# Side-chain replacements in a minibinder against an FCD domain-containing protein

The target is an FCD domain-containing protein from Brevibacterium aurantiacum.

Target sequence: MRERLEPLLLRMAMPTHTAESFVEFEASALRVEAATSPGEFLECDHDFHQALMAGATTIRLHDTVDHLWNLTHYYRRQLLAPNGVTRRSRRADIFAEHRMILRAVIDGDVESAEAMLALHIRHTRKLVELYPEVFTHSRAGGPERTC

Starting binder sequence: MKTRYLILKTKKNIVMRAEIIDGDQYLVAPNKDRIKVSSSKKNVYAILIENYEEVSEEEYDKAAEEALKQ

In silico complex, binder last:
Amino acid sequence: MRERLEPLLLRMAMPTHTAESFVEFEASALRVEAATSPGEFLECDHDFHQALMAGATTIRLHDTVDHLWNLTHYYRRQLLAPNGVTRRSRRADIFAEHRMILRAVIDGDVESAEAMLALHIRHTRKLVELYPEVFTHSRAGGPERTC
Amino acid sequence: MKTRYLILKTKKNIVMRAEIIDGDQYLVAPNKDRIKVSSSKKNVYAILIENYEEVSEEEYDKAAEEALKQ
């Protein structure tokens, strides 16, 4: 799963990071926080994760992680919609989690960076377990309102 | 145009400018092209000051010169 594969990519990428890389990571994290729609949020979230891992030198692991992102895109979009499944406090938690990961990355603390990234991914998985209705293939037309 | 000069509190070789040009927000590493962050009216600079110190342009220029030697 992404929970195990992304921390491995991050560990492999961290020796390639530079001062310029950190500016790119900061910009990417801020784009997530500035996103105004669920689609923009998910794209920016994906870009942040990809930026941290881009320096890893394995072709096949990148493809596997990207495939897993694509498989879960629909469900993550439903979970992170602003209209009631994911609360504003969960987005704030995501922002704080991104900042903690980025601090560990900048400090060169590989063990903390891996652990925080794994936990960050796990939080989304646990949210899916609390809201099984996001697995439906029908439109989001239940009693919930959408924006 | 508004420009703020930032140095990471814990690693002085990590420096950037935060620029606002016509409402668009950017981050800029030394000797690199600006990176667009947002077209939103929301000022994202406040988030950065938790870990970055705002400095004068002169202090930034000295720190950027040192960072580029590495």

All structures and binding outcomes described here were predicted by computation, and none was measured experimentally.

Step 1. The starting binder was the first parent. Its Leu8 to Ala shortened a strand residue that grazed target Ile106, and Ala29 to Gly removed a loop methyl resting on target Glu20 and Val23. The variant was much less likely to bind, by the model, and was discarded. It had no reliable placement, perhaps because both replacements removed nonpolar surface and glycine loosened the loop.

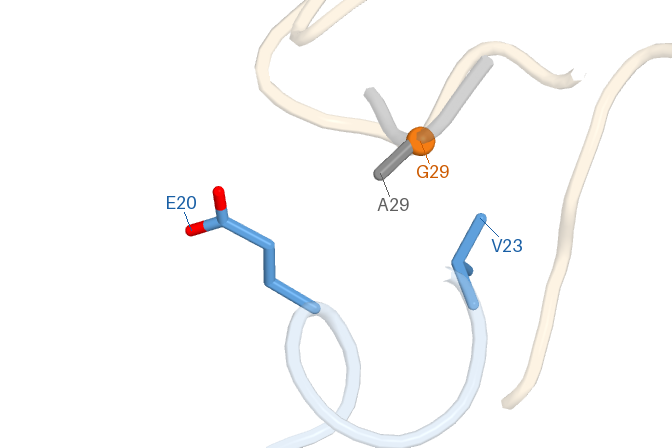
Ala29 to Gly overlaid on the parent's pose near target Glu20 and Val23, with the old side chain gray, the new one orange and target residues blue. Throughout, dashed lines are the polar contacts of just the one model drawn; the text goes by what most predictions agree on, which may be fewer bonds.

Step 2. Binder Lys11 to Tyr changed a loop residue hydrogen-bonded to the backbone of target Ile106, while Asn51 to Trp changed a helix residue that brushed target Arg103. The modelled interaction got weaker, so the parent stayed. Tyr11 lay against target Ile106 and Asp107, and Trp51 against Arg99. This packing may not have repaid the lost hydrogen bond.

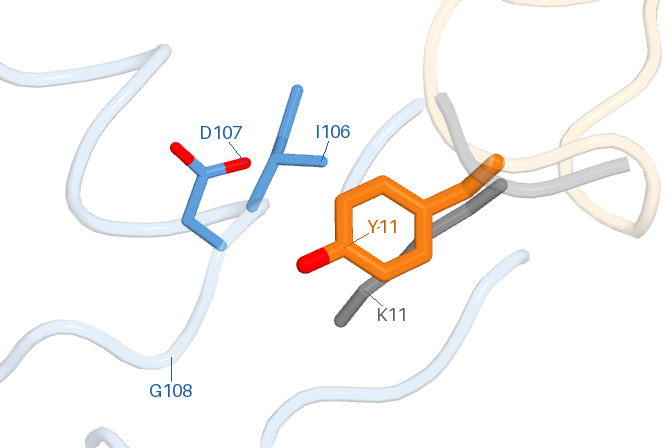
Lys11 to Tyr, with target Ile106, Asp107 and Gly108.

Step 3. Binder Asn51, at the fringe of target Arg103, went to Ala. Tyr52 to His replaced a strand residue that packed against target Glu26 and hydrogen-bonded to it. The result was a far poorer predicted binder and was dropped. Its position on the target was uncertain. The shorter histidine may have failed to reach Glu26, though its effect was not isolated.

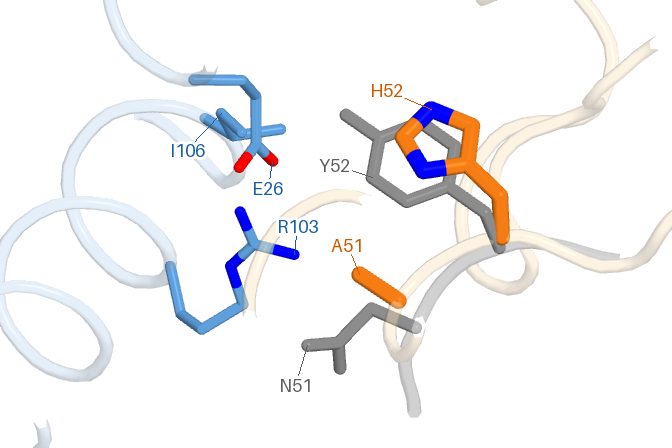
Tyr52 to His and Asn51 to Ala on the parent's pose, with target Glu26, Arg103 and Ile106.

Step 4. Binder Lys32 to Leu removed a loop charge that formed a salt bridge with target Glu20, and Asn51 to Ser shortened the side chain near target Arg103. The pair was expected to hurt and was not kept. Leu32 settled against target Val23 and Glu24, Ser51 made no lasting contact, and binder Ala29 left Glu20. Losing this hold on Glu20 was a plausible cause.

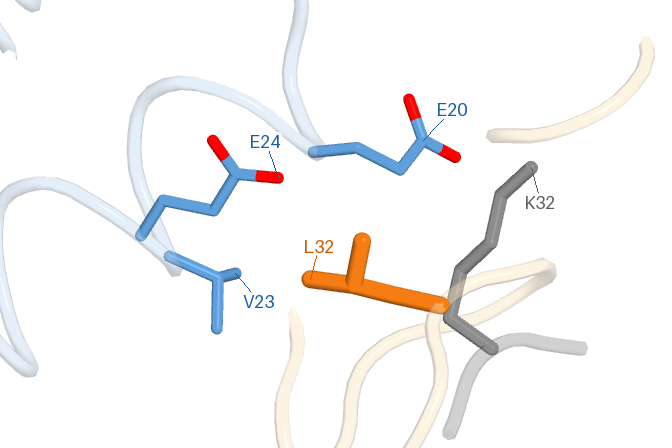
Lys32 to Leu, with target Glu20, Val23 and Glu24.

Step 5. Binder Ile35 to Leu reshaped a strand residue lying on target Glu24 and Ala27. Predicted binding was essentially unchanged, and the parent remained. Leu35 kept those contacts and added target Val23, but binder Lys32 lost its salt bridge to Glu20. The gain and loss may have cancelled.

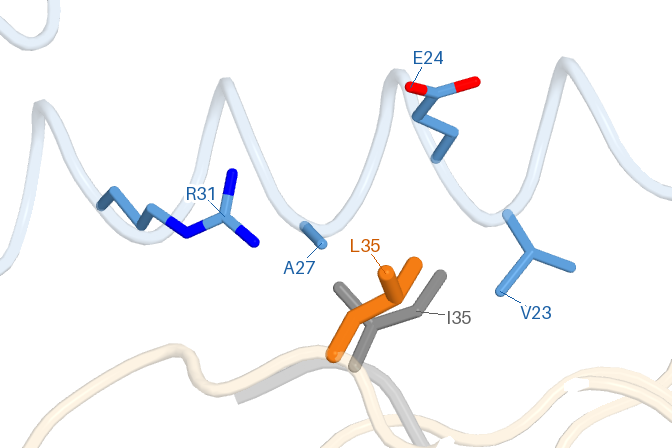
Ile35 to Leu, with target Val23, Glu24, Ala27 and Arg31.

Step 6. Binder Thr10 to Ile altered a loop residue just touching target Asp107, Met16 to Gln a strand residue on target Val23 and Glu26, and Val44 to Ile a helix residue on target Leu30. The modelled interaction got much weaker, and all three were dropped. No dependable pose emerged. A polar amide beside Val23 or crowding at Leu30 could have been responsible.

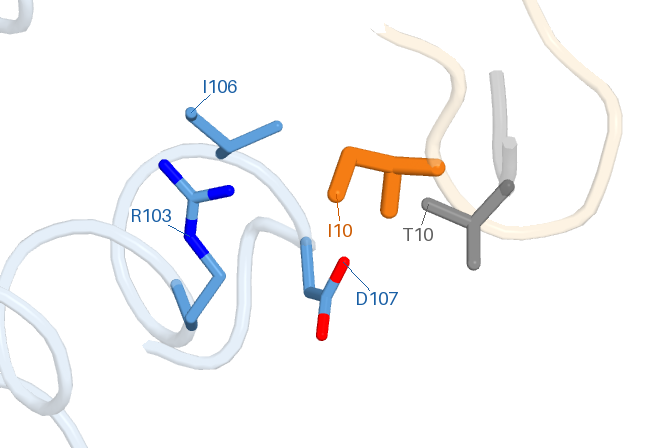
Thr10 to Ile on the parent's pose, with target Arg103, Ile106 and Asp107.

Step 7. Binder Met16 to Leu again changed the residue on target Val23 and Glu26. On another strand, Leu27 to Ile changed one covering target Glu26, Ala27 and Leu30. This design was more likely to bind, by the model, and became the parent. Leu16 retained only Val23, while Ile27 added Val23 to its old contacts. Binder Ala29 left Glu20, and Tyr52 lost its hydrogen bond to Glu26. Snugger packing around Val23, or isoleucine's preference for strands, may have outweighed those losses.

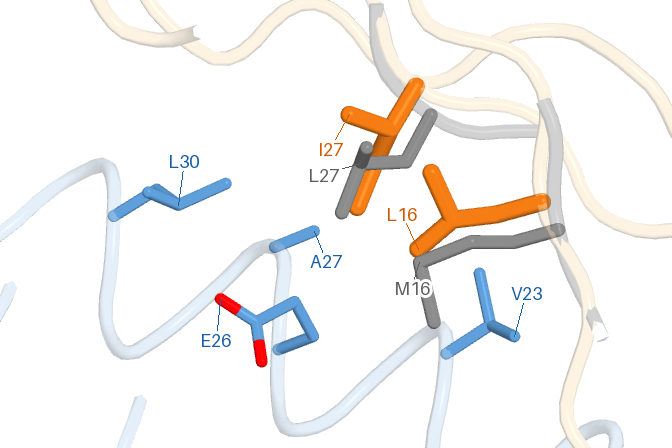
Leu27 to Ile and Met16 to Leu, with target Val23, Glu26, Ala27 and Leu30.

Step 8. Binder Lys11, which now packed on target Ile106 as well as bonding to its backbone, went to Phe. Leu48 to Met changed a helix residue against target Glu26 and Leu30. A much poorer predicted binder resulted, leaving the parent in place. The model could not place it with confidence. Phenylalanine's side chain cannot donate a hydrogen bond, which echoed the loss in step 2, but Met48 may have contributed.

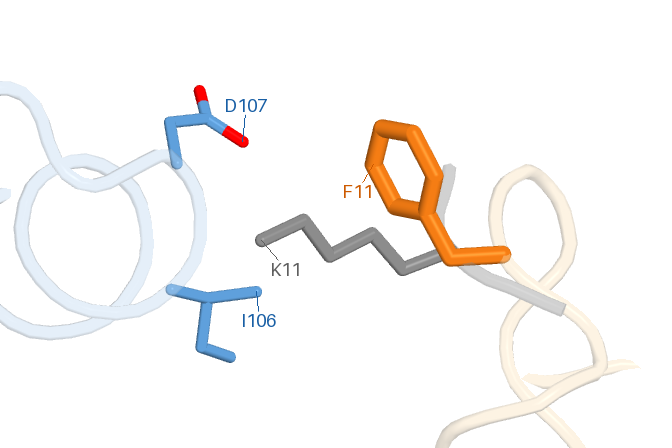
Lys11 to Phe on the parent's pose, with target Ile106 and Asp107.

Step 9. Binder Ile14 to Val trimmed a strand residue then touching target Ala19 and Phe22. The modelled interaction got stronger, and the replacement was carried forward. Val14 kept the same partners, while binder Lys11 reached target Phe22 and binder Val37 reached target Arg31. The smaller side chain probably let the binder sit closer.

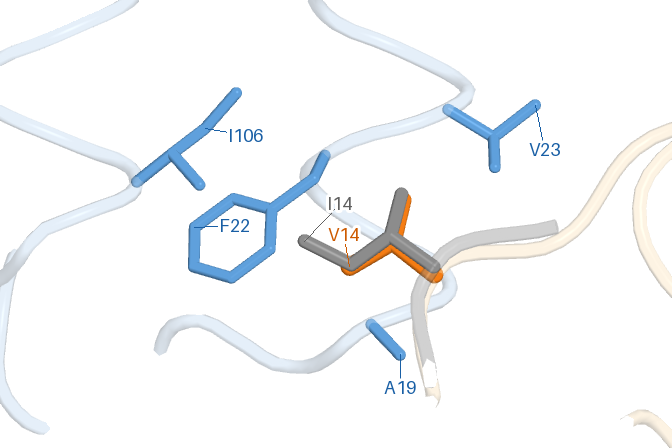
Ile14 to Val, with target Ala19, Phe22, Val23 and Ile106.

Step 10. Three binder strand residues changed: Leu8 to Phe, which now packed on target Ile106; Val15 to Ile, which skimmed target Val23; and Val37 to Ala, which covered target Ala27, Leu30 and Arg31. Together they were expected to hurt greatly, and none was kept. No convincing complex was found. Shrinking Val37 may have left a gap, although this step could not separate the three effects.

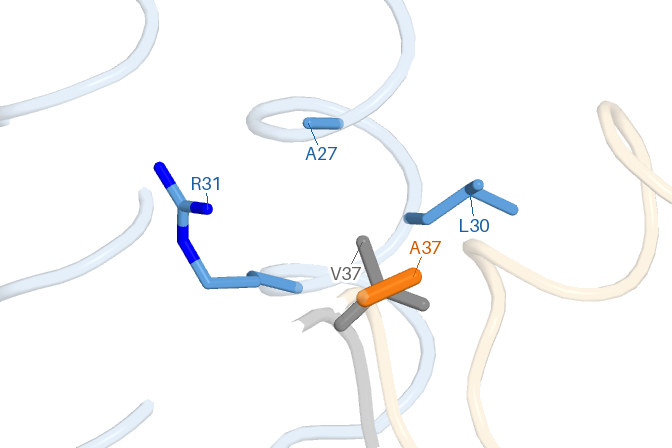
Val37 to Ala on the parent's pose, with target Ala27, Leu30 and Arg31.

Step 11. Binder Leu16 to Phe put a ring at the position facing target Val23, and Leu48 to Met again changed the contact with target Glu26 and Leu30. By the model, the variant was far less likely to bind, so the parent stood. Its pose was unresolved. The ring may have been too bulky, but Met48 was also a suspect, as in step 8.

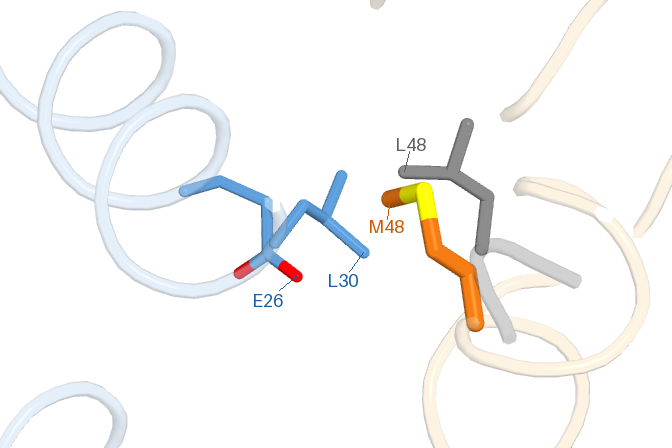
Leu48 to Met, with target Glu26 and Leu30.

Step 12. Binder Asn51 to Asp added a negative charge at a helix position that by now had no persistent target contact. The modelled interaction stayed about level, and the replacement was not adopted. Asp51 formed a salt bridge with target Arg103. However, binder Lys11 left target Phe22 and binder Lys42 lost a hydrogen bond to the backbone of target Glu33, possibly offsetting the new bridge.

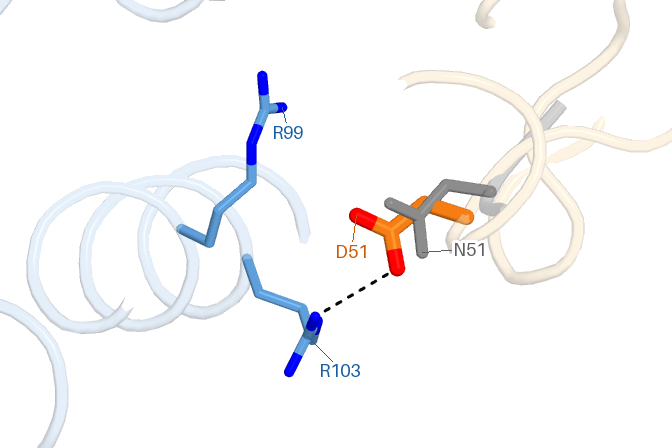
Asn51 to Asp, with target Arg99 and Arg103.

Step 13. Binder Ile47 to Ser and Leu48 to Arg made polar two helix residues that rested on target Leu30, the second also touching Glu26. This was a far poorer predicted binder and was set aside. It found no trustworthy pose. The likely cause was the loss of hydrophobic cover for Leu30, which an arginine near Glu26 apparently could not make up for.

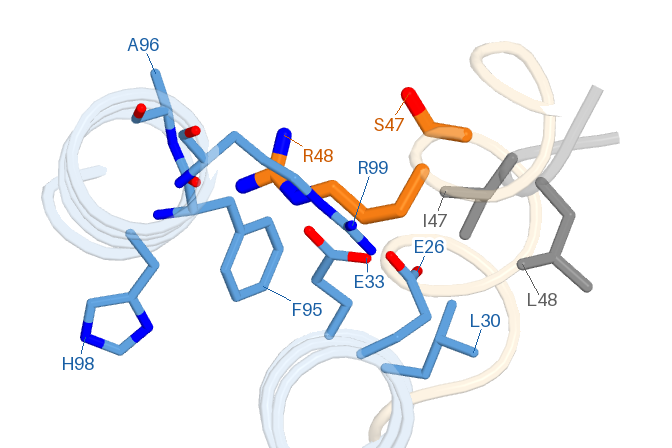
Leu48 to Arg and Ile47 to Ser on the parent's pose, with target residues including Glu26, Leu30, Glu33 and Arg99.

Step 14. Binder Val37 to Ala shortened the residue on target Ala27, Leu30 and Arg31, this time alongside Ser40 to Thr in a loop that grazed target Ala34 and Thr36. The modelled interaction got much weaker, and the parent was retained. Ala37 reached only Leu30, Thr40 stayed peripheral, and binder Lys42 lost its bond to the Glu33 backbone. Taken with step 10, this suggested that position 37 needed valine's bulk.

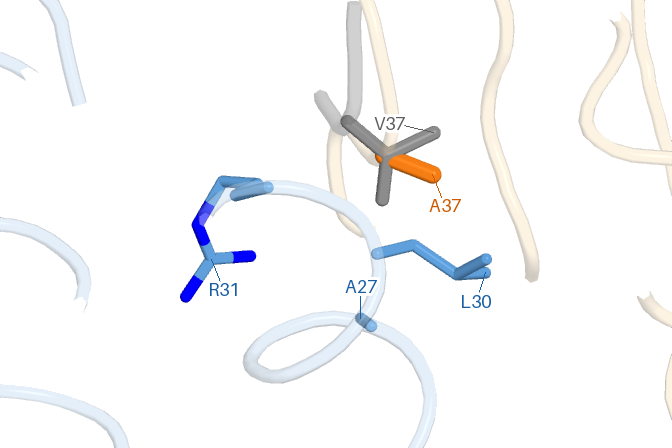
Val37 to Ala, with target Ala27, Leu30 and Arg31.

Step 15. Binder Ala29 to Pro stiffened the loop at target Val23, and Leu48 to Met returned at target Glu26 and Leu30. The combination was expected to hurt and was rejected. Pro29 still touched Val23, but Met48 held only Leu30. Binder Tyr52 regained its hydrogen bond to Glu26, while Val37 left target Arg31. Every variant with Met48 had fared worse, hinting that branched leucine fitted better, though methionine was never tried alone.

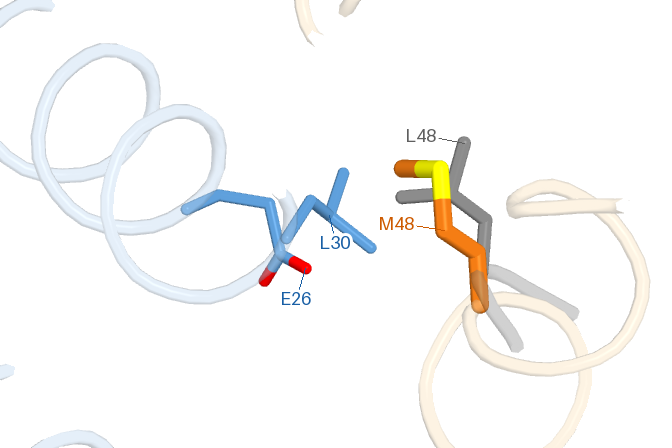
Leu48 to Met, with target Glu26 and Leu30.

Step 16. Binder Leu8 to Tyr enlarged the strand residue on target Ile106, Ser38 to Ala changed one grazing target Ala34, and Asn51 to Asp charged the helix position that lacked a steady partner. The variant was a better predicted binder and became the parent. Tyr8 packed on Ile106, Ala38 remained marginal, and Asp51 formed salt bridges with target Arg99 and Arg103. Binder Thr10 and Tyr52 gained hydrogen bonds to target Asp107 and Glu26 respectively, and binder Ile47 reached Arg99, although Val37 left Arg31. Since Asp51 alone had been neutral, the gain probably involved its companions, perhaps by seating the helix nearer the arginines.

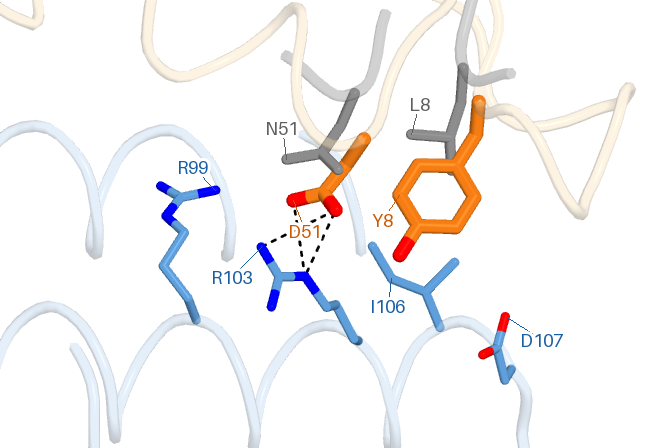
Leu8 to Tyr and Asn51 to Asp, with target Arg99, Arg103, Ile106 and Asp107.

The step 16 design was the best overall. It combined the replacements from steps 7, 9 and 16, had a confidently modelled interface, and was far more likely to bind than the starting design, by the model.

Final binder sequence: MKTRYLIYKTKKNVVLRAEIIDGDQYIVAPNKDRIKVASSKKNVYAILIEDYEEVSEEEYDKAAEEALKQ

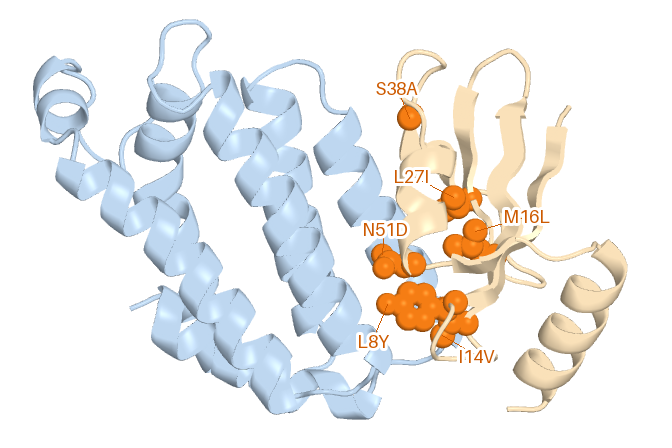
The final complex, with the target pale blue, the binder pale orange and side chains that differ from the start as orange spheres.

The predictions favored branched, hydrophobic side chains against the target's helical face. Binder Val14 met target Ala19 and Phe22, Leu16 and Ile27 covered target Val23, and Ile27, Val37, Val44, Ile47 and Leu48 surrounded target Leu30. Fit appeared to matter more than size, since valine did better than isoleucine at position 14, yet both designs with alanine at 37 did much worse.

Around that patch, the predictions favored matched polar partners: binder Lys11 for the backbone of target Ile106, Thr10 for target Asp107, Tyr52 for target Glu26 and Lys32 near target Glu20. Asp51 faced target Arg99 and Arg103, but accompanied a gain only together with Tyr8, on Ile106, and Ala38.

The predictions argued against aromatic rings at binder position 11, glutamine or phenylalanine at 16, glycine or proline at 29, leucine at 32, histidine at 52, polar residues at 47 and 48, and methionine at 48. Each was tried only in combination, so the individual blame remained an inference.